The target is a SnoaL-like domain-containing protein: MALGNEETTIRALATRFFDAIEVGDIDTMISSFTPDAEIWHNTDEMVVSRDQTAQILSGMVQRIKNIKYANRRLAVFPGGFVQQHVLEGNRVHDGEKVRLPCALVCRVENAKITRLDEYFDSAHVETFRKFSSQSHV

The starting nanobody, numbered sequentially along the chain, is: QVQLQESGGGLVQAGGSLRLSCAASGSDLKDYFLGWYRQAPGKQRELVAVIFPRGTYDADSVKGRFTISRDNAKNTVYLQMDSLRPEDTAVYYCNAISAKNYRDDYWGQGTQVTVSS

This is the structural model for those sequences.
């Protein structure tokens, strides 16, 4: 019973969070976290704040168009969720299609994310982040 | 490495305006996601606005009142603050995150803004 209500809440949170990023709704993304939430990526092993993550994601939605969190596989557990997906899009500067397969684990308290650990392959991340300094405005 | 220096803070009456500047040296700002943050006493530092090559983001608490902009020739980012309120009282910080690696970030020293009622 308690897990059923919690599961519904966590599933709604996860869906809203990624849907918001797809449309560049940074305010909804920010409000999905507690103010002191920690965001970590396996590629640099750094913990960054919610607000720094918002700054980074705001930049991402300007450099990659047609953002889609494709093939979402969401598993909810008590106090959190795991999602696997493919982050897809097209680089604005050259139109090239890019794909970033990901897995992430989130801790959730009171319908807000308190910790997000994201795992992806460094080779995919390199293609995702590529840009040309000559054509960039 | 980019170095950032804020200026333009001060004491202002509620309803008034200030323009903050963040001068950059050591690197070209066009390669960074640039932001303004603020920190009120006893509070966590919070994002106020971001500017990048083709757009901006403003936090809901300041939307319609604050405007981030930049002058690439002067390598400077600005925060125009209008309709100021006492709750805007804070130290304001400039931040740059590398658009190449999304990881390396640099902070200024901060400038105090005090809004009296």
């Amino acid at each position: 019973m308690a897990l059923g209500n919690e599961e519904t809440t966590i599933r709604a949170l996860a869906t809203r969070f990624f849907d918001a990023i797809e449309v560049g709704d940074i305010d909804t993304m920010i409000s999905s976290f507690t103010p002191d939430a920690e965001i970590w990526h396996n590629t640099d092993e750094m913990v960054v704040s919610r607000d720094q993550t918002a700054q980074i994601l705001s930049g991402m939605v300007q450099r990659i168009k047609n953002i889609k969190y494709a093939n979402r596989r969401l598993a909810v557990f008590p106090g959190g969720f795991v999602q696997q997906h493919v982050l897809e899009g097209n680089r604005v500067h050259d139109g090239e299609k890019v794909r970033l397969p990901c897995a992430l684990v989130c801790r959730v308290e009171n319908a807000k994310i308190t910790r997000l650990d994201e795992y992806f392959d460094s080779a995919h991340v390199e293609t995702f982040r590529k840009f040309s300094s000559q054509s960039h405005v | 490495q980019v170095q950032l220096q804020e200026s333009g803070g001060g004491l202002v009456q509620a309803g008034g305006s200030l323009r903050l500047s963040c001068a950059a040296s050591g690197s070209d700002l066009k390669d960074y996601f640039l932001g303004w943050y603020r920190q009120a006493p006893g509070k966590q530092r919070e994002l106020v606005a971001v500017i990048f090559p083709r757009g901006t983001y403003d936090a809901d608490s300041v939307k319609g009142r604050f405007t981030i902009s930049r002058d690439n020739a002067k390598n400077t980012v600005y925060l125009q603050m209008d309709s100021l309120r006492p709750e805007d009282t804070a130290v304001y910080y400039c931040n740059a995150i590398s658009a190449k690696n999304y990881r390396d970030d640099y902070w200024g020293q901060g400038t105090q803004v005090t809004v009296s009622s």

All structures and binding effects described here are computed, and none has been measured.

What happens with tryptophan in place of Tyr57, a binder residue in CDR2 that lies against the target's Ile26, Asp27 and Ile30 and hydrogen-bonds to Asp27? The candidate ranks far better and becomes the parent sequence. Trp57 keeps the hydrogen bond and both isoleucine contacts, while the binder's Ile97 gains the target's Gln52 and the binder's Tyr102 gains the target's Met60. The larger ring probably covers the isoleucines more fully while still offering a donor to the aspartate.

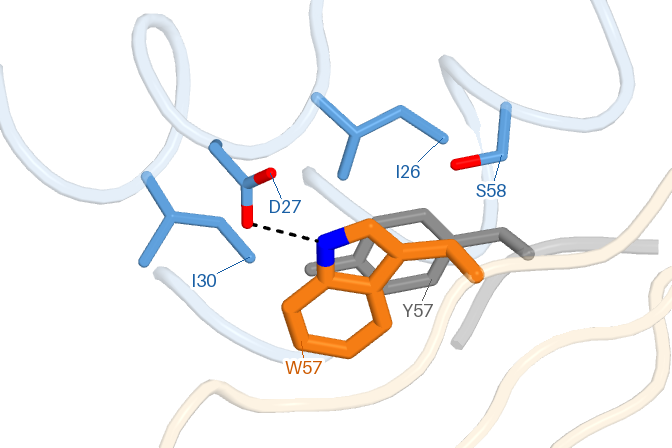
Tryptophan (orange) in place of Tyr57 (gray), with the target's Ile26, Asp27, Ile30 and Ser58 in blue. In every panel, a dashed line is a polar contact in that particular model; some don't hold up in repeat predictions, and the text doesn't count them.

In CDR3, the binder's Tyr102 rests on the target's Ile56, Met60 and Arg129. How does histidine in place of Tyr102 fare? Predicted binding is weaker, and tyrosine stays. Histidine reaches the same residues, so the contacts alone do not explain the drop. A smaller, more polar ring may simply cover this largely nonpolar patch less well.

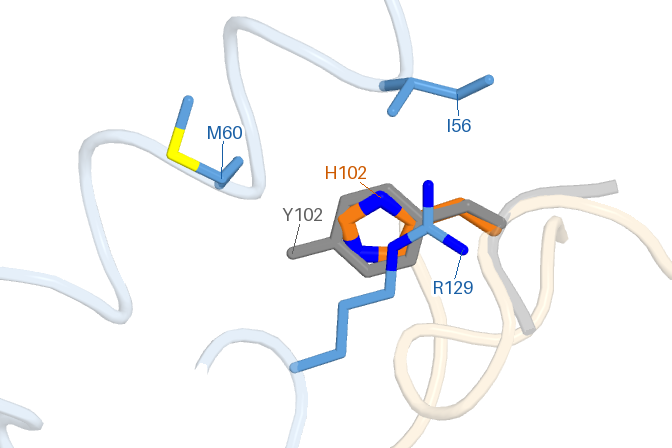
Histidine in place of Tyr102, beside the target's Ile56, Met60 and Arg129.

What about glycine in place of Pro53, a CDR2 residue that leans on the target's Gln62? The calculation strongly disfavors it, and proline is kept. No reliable binding arrangement emerges, so there are no new contacts to read. Proline restricts the backbone and glycine frees it, which suggests that the loop may depend on being held in shape.

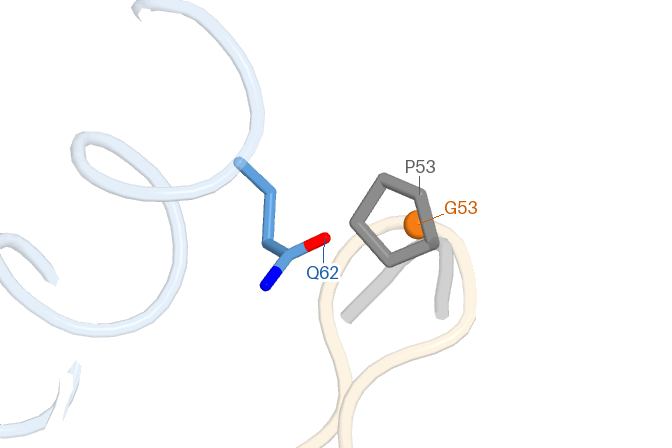
Glycine in place of Pro53, overlaid on the parent's pose near the target's Gln62.

Next door, the binder's Arg54 only grazes the target's Gln62. What does aspartate in place of Arg54 do? This candidate ranks far worse and is dropped. It cannot be placed on the target with confidence. Reversing the charge might disturb the loop or its surroundings, but so faint a contact offers little explanation for so large an effect.

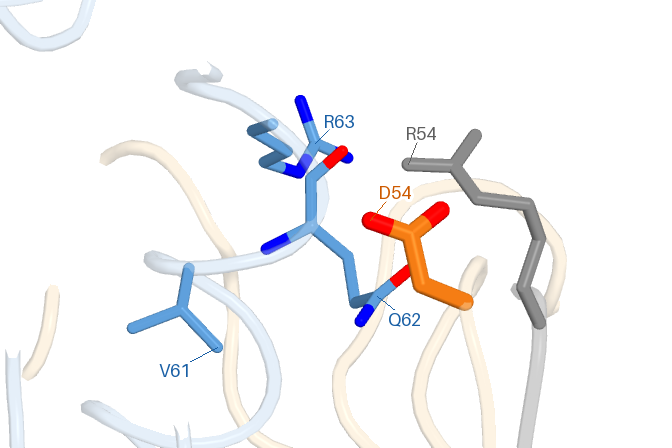
Aspartate in place of Arg54, overlaid on the parent's pose with the target's Val61, Gln62 and Arg63.

Phe33, in the binder's CDR1, sits against the target's Gln55, Ile56, Gly59 and Arg63, and its backbone hydrogen-bonds to Gln55. What follows from serine in place of Phe33? Predicted binding is far weaker, so the parent sequence stands. The modelled complex becomes uncertain, plausibly because a small polar side chain cannot replace a ring spread across the face of a helix.

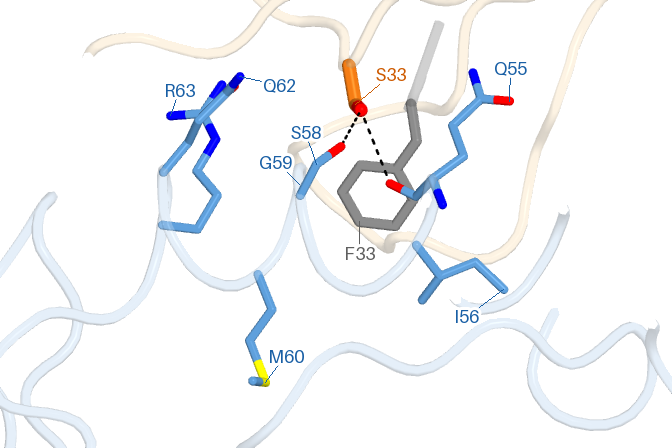
Serine in place of Phe33, with target residues including Gln55, Ile56, Gly59 and Arg63.

The binder's Tyr102 touches the target's positively charged Arg129 as well as Ile56 and Met60. How does glutamate in place of Tyr102 compare? It is heavily disfavored by the calculation and is not kept. Glutamate forms salt bridges with the target's Arg63 and Arg129 but loses Met60. The binder's Ile97 also leaves the target's Gln52, and the binder's Arg103 comes near the like charge of Arg129. The salt bridges apparently cannot repay the lost packing and the cost of drawing a charge out of water.

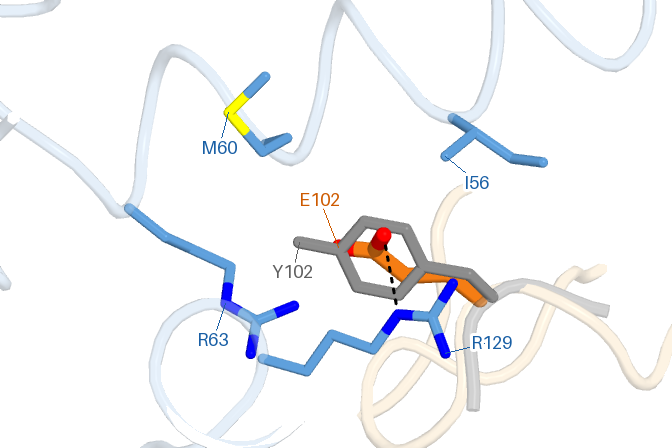
Glutamate in place of Tyr102, among the target's Ile56, Met60, Arg63 and Arg129.

Farther along CDR3, the binder's Asp105 hydrogen-bonds to the target's Gln52. What is the effect of asparagine in place of Asp105? The candidate ranks better and takes over as the parent sequence. The hydrogen bond survives, and the binder's Tyr37 now lies against Gln52, although the binder's Val50 loses its contact with the target's Gln55 and the binder's Asn95 loses a backbone hydrogen bond to it. A glutamine partner needs no charge, so a neutral amide may make the same bond while shedding water more cheaply.

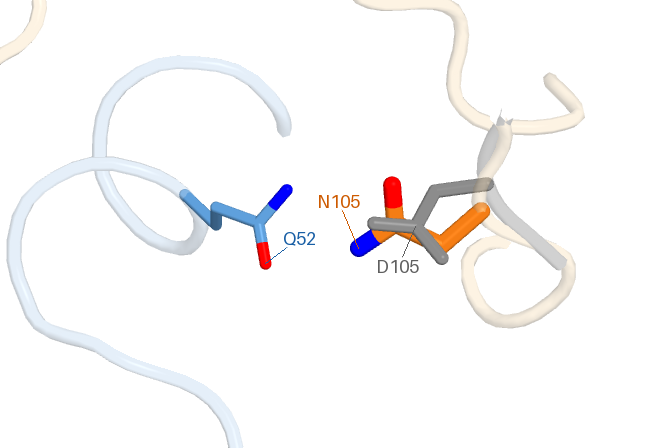
Asparagine in place of Asp105, next to the target's Gln52.

How does the calculation treat valine in place of Leu34, a CDR1 residue that just brushes the target's Gln55? It disfavors the change, and leucine remains. Valine's own contact is equally faint, but others shift. The binder's Val50 and Asn95 recover their lost contacts with Gln55, its Tyr37 trades packing on the target's Gln52 for a bond to the backbone of target Asp51, and its Phe52 loses the target's Ile26. The effect is probably indirect, through the way this position supports its neighbors.

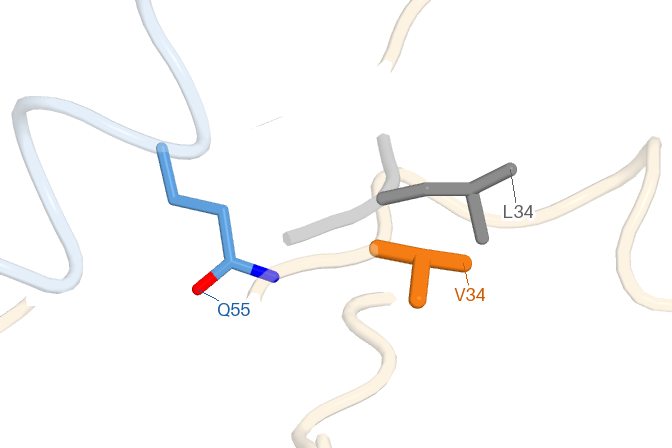
Valine in place of Leu34, near the target's Gln55.

With Asn105 in the parent sequence, the binder's Arg54 lightly touches the target's Gln62 and Val92. What does aspartate in place of Arg54 do here? The ranking is about the same, and arginine is retained. Asp54 merely skims Gln62. The contacts do not show why this change did so much worse earlier, but a positive charge here does not appear to be a general requirement.

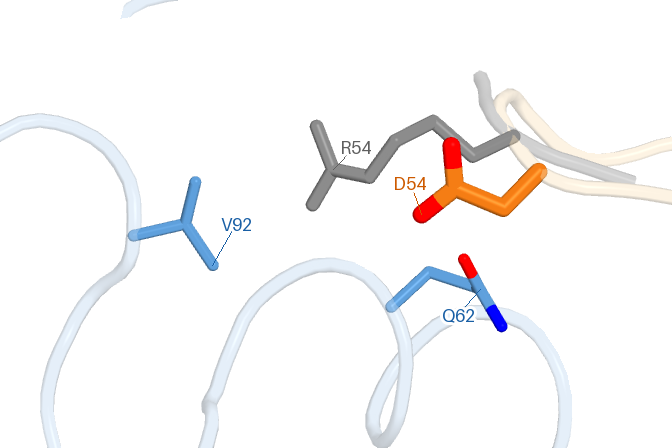
Aspartate in place of Arg54, with the target's Gln62 and Val92.

And serine in place of Asp28, a CDR1 residue with no consistent partner on the target? Predicted binding is essentially unchanged, and the parent sequence stays as it is. Serine finds no steady partner either, so this position probably faces mostly water, where either polar side chain is comfortable.

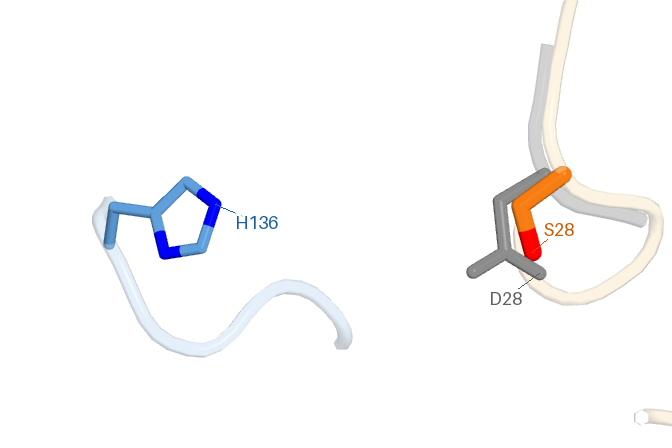
Serine in place of Asp28, shown with the target's His136.

Asn95, in the binder's CDR3, hydrogen-bonds to the target's Gln55. Where does threonine in place of Asn95 rank? Far worse, and the change is discarded. Threonine still bonds to Gln55, and the binder's Tyr37 gains a bond to the backbone of target Asp51. However, the target's Gln52 loses its contacts with the binder's Tyr37 and Asn105, and the binder's Phe52 leaves the target's Ile26. The shorter, branched side chain may keep its own bond only by pulling neighbors out of position.

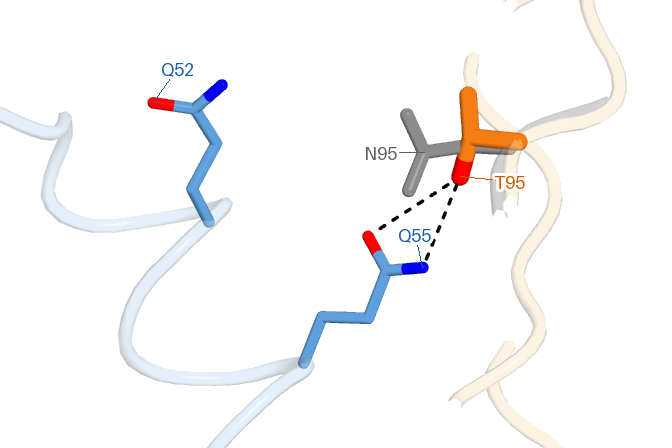
Threonine in place of Asn95, beside the target's Gln52 and Gln55.

What comes of serine in place of Asn105, the binder residue that hydrogen-bonds to the target's Gln52? The two sequences rank about level, so asparagine is carried on. Serine makes the same bond. Since it matches asparagine, and asparagine outranks aspartate, the preference here seems to be for a neutral hydrogen-bonding group, with some freedom in length.

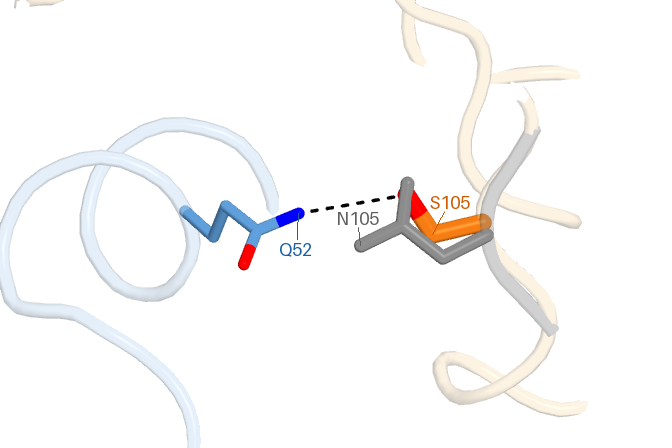
Serine in place of Asn105, next to the target's Gln52.

The binder's Phe33 now covers the target's Ile56, Gly59 and Arg63, with its backbone bonded to Gln55. What does one added hydroxyl do, with tyrosine in place of Phe33? Predicted binding becomes far weaker, and phenylalanine stays. Tyrosine adds hydrogen bonds to Arg63 and the backbone of Gly59 but loses Ile56. The binder's Gln44 and Trp107 pick up the target's Asp36 and Gln52, respectively, while its Ile97 and Tyr102 lose the target's Gln52 and Met60. Making room for the hydroxyl likely disrupts packing that is worth more than the new bonds.

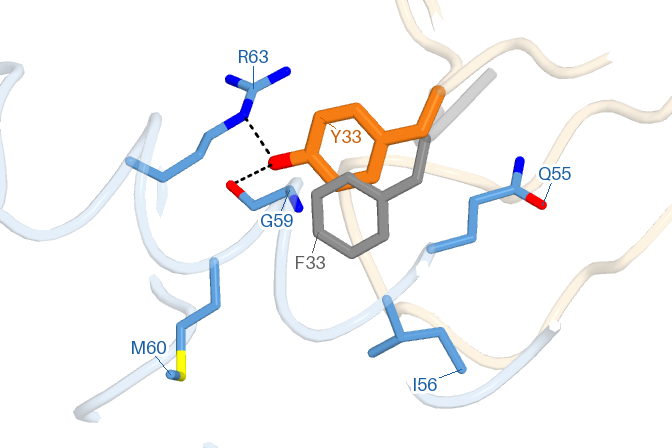
Tyrosine in place of Phe33, with the target's Gln55, Ile56, Gly59, Met60 and Arg63.

What if a larger ring meets the target's Ile56, Met60 and Arg129, with tryptophan in place of Tyr102, the binder residue that lies on them? The candidate ranks worse and is set aside. Tryptophan keeps Ile56 and Arg129 but misses Met60, and the binder's Ile97 slips off the target's Gln52. Its shape presumably fits this patch less closely than tyrosine's does.

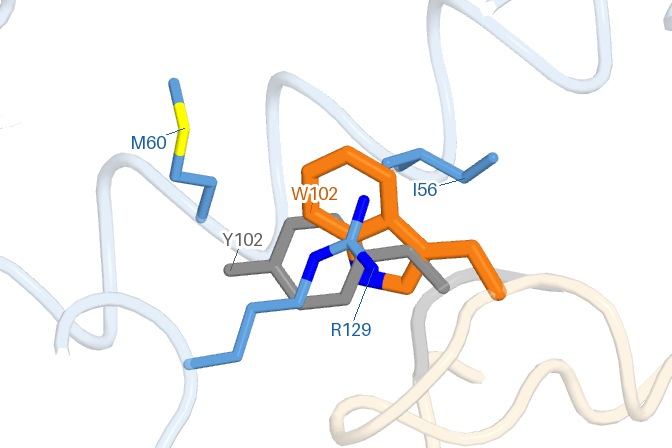
Tryptophan in place of Tyr102, beside the target's Ile56, Met60 and Arg129.

How does the current parent sequence respond to serine in place of Phe33, whose ring lies over the target's Ile56, Gly59 and Arg63? Once again the change is strongly disfavored by the calculation and is not adopted. This time the contacts can be read. Serine keeps the backbone bond to the target's Gln55 and touches that residue, but the ring's contacts vanish, as does the one between binder Ile97 and target Gln52. That supports lost packing as the cause.

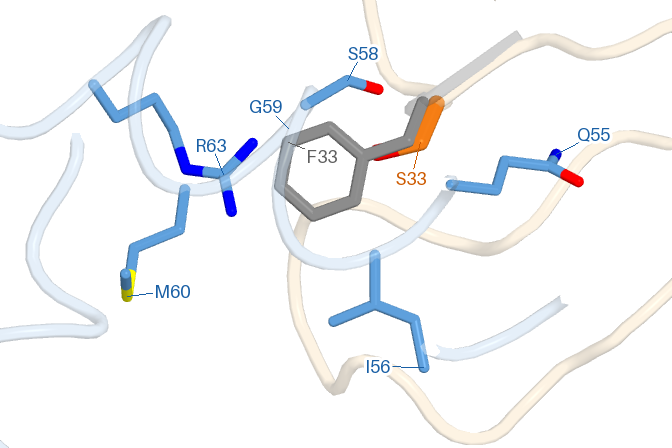
Serine in place of Phe33, with target residues including Gln55, Ile56, Gly59 and Arg63.

What does removing a hydroxyl do, with phenylalanine in place of Tyr102, where the binder meets the target's Ile56, Met60 and Arg129? It ranks far worse, leaving tyrosine in place. The ring holds Ile56 and Met60 but no longer reaches Arg129. Histidine and tryptophan keep that contact and suffer less, whereas glutamate keeps it without a ring and also falls far. The site therefore seems to want a ring and a polar group together.

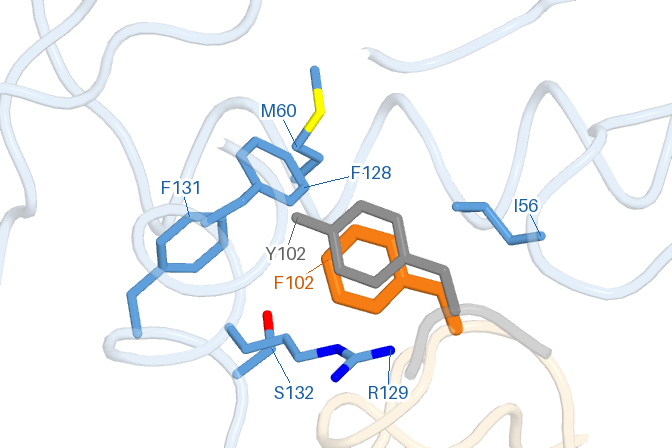
Phenylalanine in place of Tyr102, with target residues including Ile56, Met60, Phe128 and Arg129.

In CDR2, the binder's Phe52 nestles against the target's Ile26, Ser58, Gly59 and Gln62. What results from glutamate in place of Phe52? Expected binding is far weaker, and the change is rejected. The calculation settles on no trustworthy complex. A flexible, charged side chain is probably a poor substitute for a flat ring on this uncharged surface.

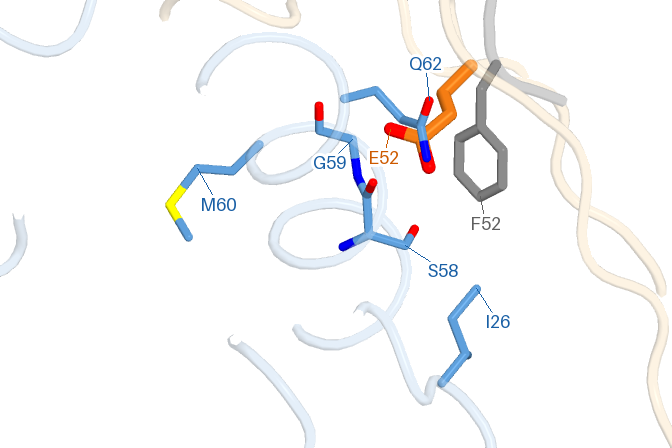
Glutamate in place of Phe52, overlaid on the parent's pose with the target's Ile26, Ser58, Gly59, Met60 and Gln62.

What about aspartate in place of Phe33, putting a negative charge where the binder's ring touches the target's Ile56, Gly59 and Arg63? The candidate ranks worse, and the parent sequence holds. The binder adopts a different pose, in which Asp33 contacts the target's Arg129 and forms a salt bridge with it. The drop is smaller than with serine or tyrosine, but it reflects another arrangement and is no evidence that aspartate suits the original site.

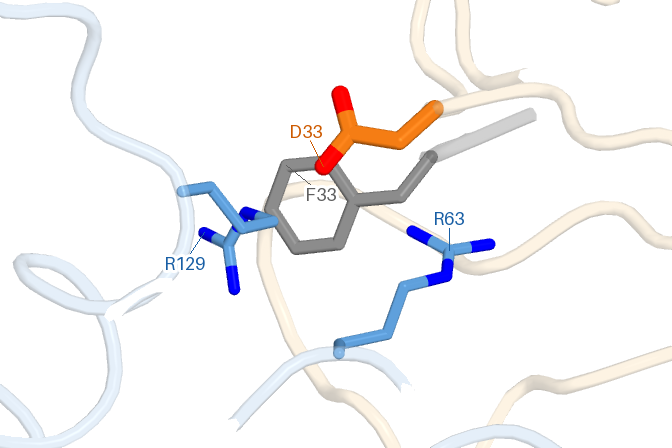
Aspartate in place of Phe33, with the parent binder overlaid on the candidate's pose near the target's Arg63 and Arg129.

The best design overall carries tryptophan in place of Tyr57 and asparagine in place of Asp105. It ranks far better than the start, with a confidently predicted interface, and its sequence is: QVQLQESGGGLVQAGGSLRLSCAASGSDLKDYFLGWYRQAPGKQRELVAVIFPRGTWDADSVKGRFTISRDNAKNTVYLQMDSLRPEDTAVYYCNAISAKNYRDNYWGQGTQVTVSS

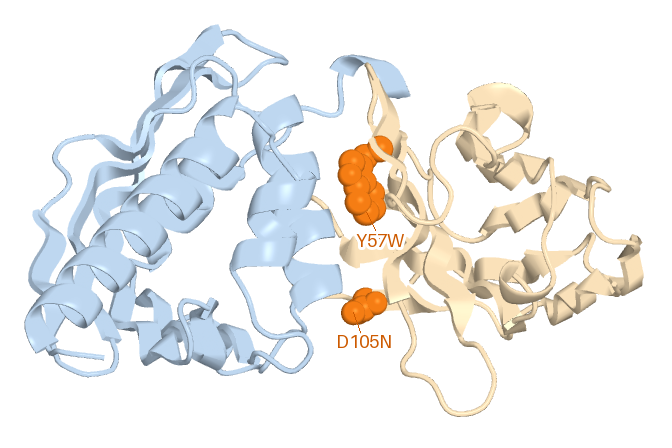
The whole final complex, with the target in pale blue, the binder in pale orange, and the binder's Trp57 and Asn105 as orange spheres.

What, then, does this target want from a binder? The predictions favor aromatic side chains closely matched to its helical surface. Binder position 57 does better with tryptophan, which covers the target's Ile26 and Ile30 and bonds to Asp27. Phenylalanine is preferred at binder position 33, over the target's Ile56, Gly59 and Arg63, and at position 52, against the target's Ile26, Ser58, Gly59 and Gln62. At binder position 102, tyrosine outranks every alternative tried, spanning the target's Ile56, Met60 and Arg129.

Around the target's Gln52 and Gln55, the predictions favor neutral hydrogen-bonding partners: asparagine at binder position 95, and asparagine or serine at 105. They also favor keeping the binder's Pro53 and Leu34, probably as structural support. Binder position 28 tolerates serine, while the evidence at 54 is mixed. The changes to avoid are those that trade an interface ring for a small or charged side chain, or that buy a hydrogen bond or salt bridge at the expense of packing. Even a single hydroxyl, added at binder position 33 or removed at 102, makes predicted binding far weaker.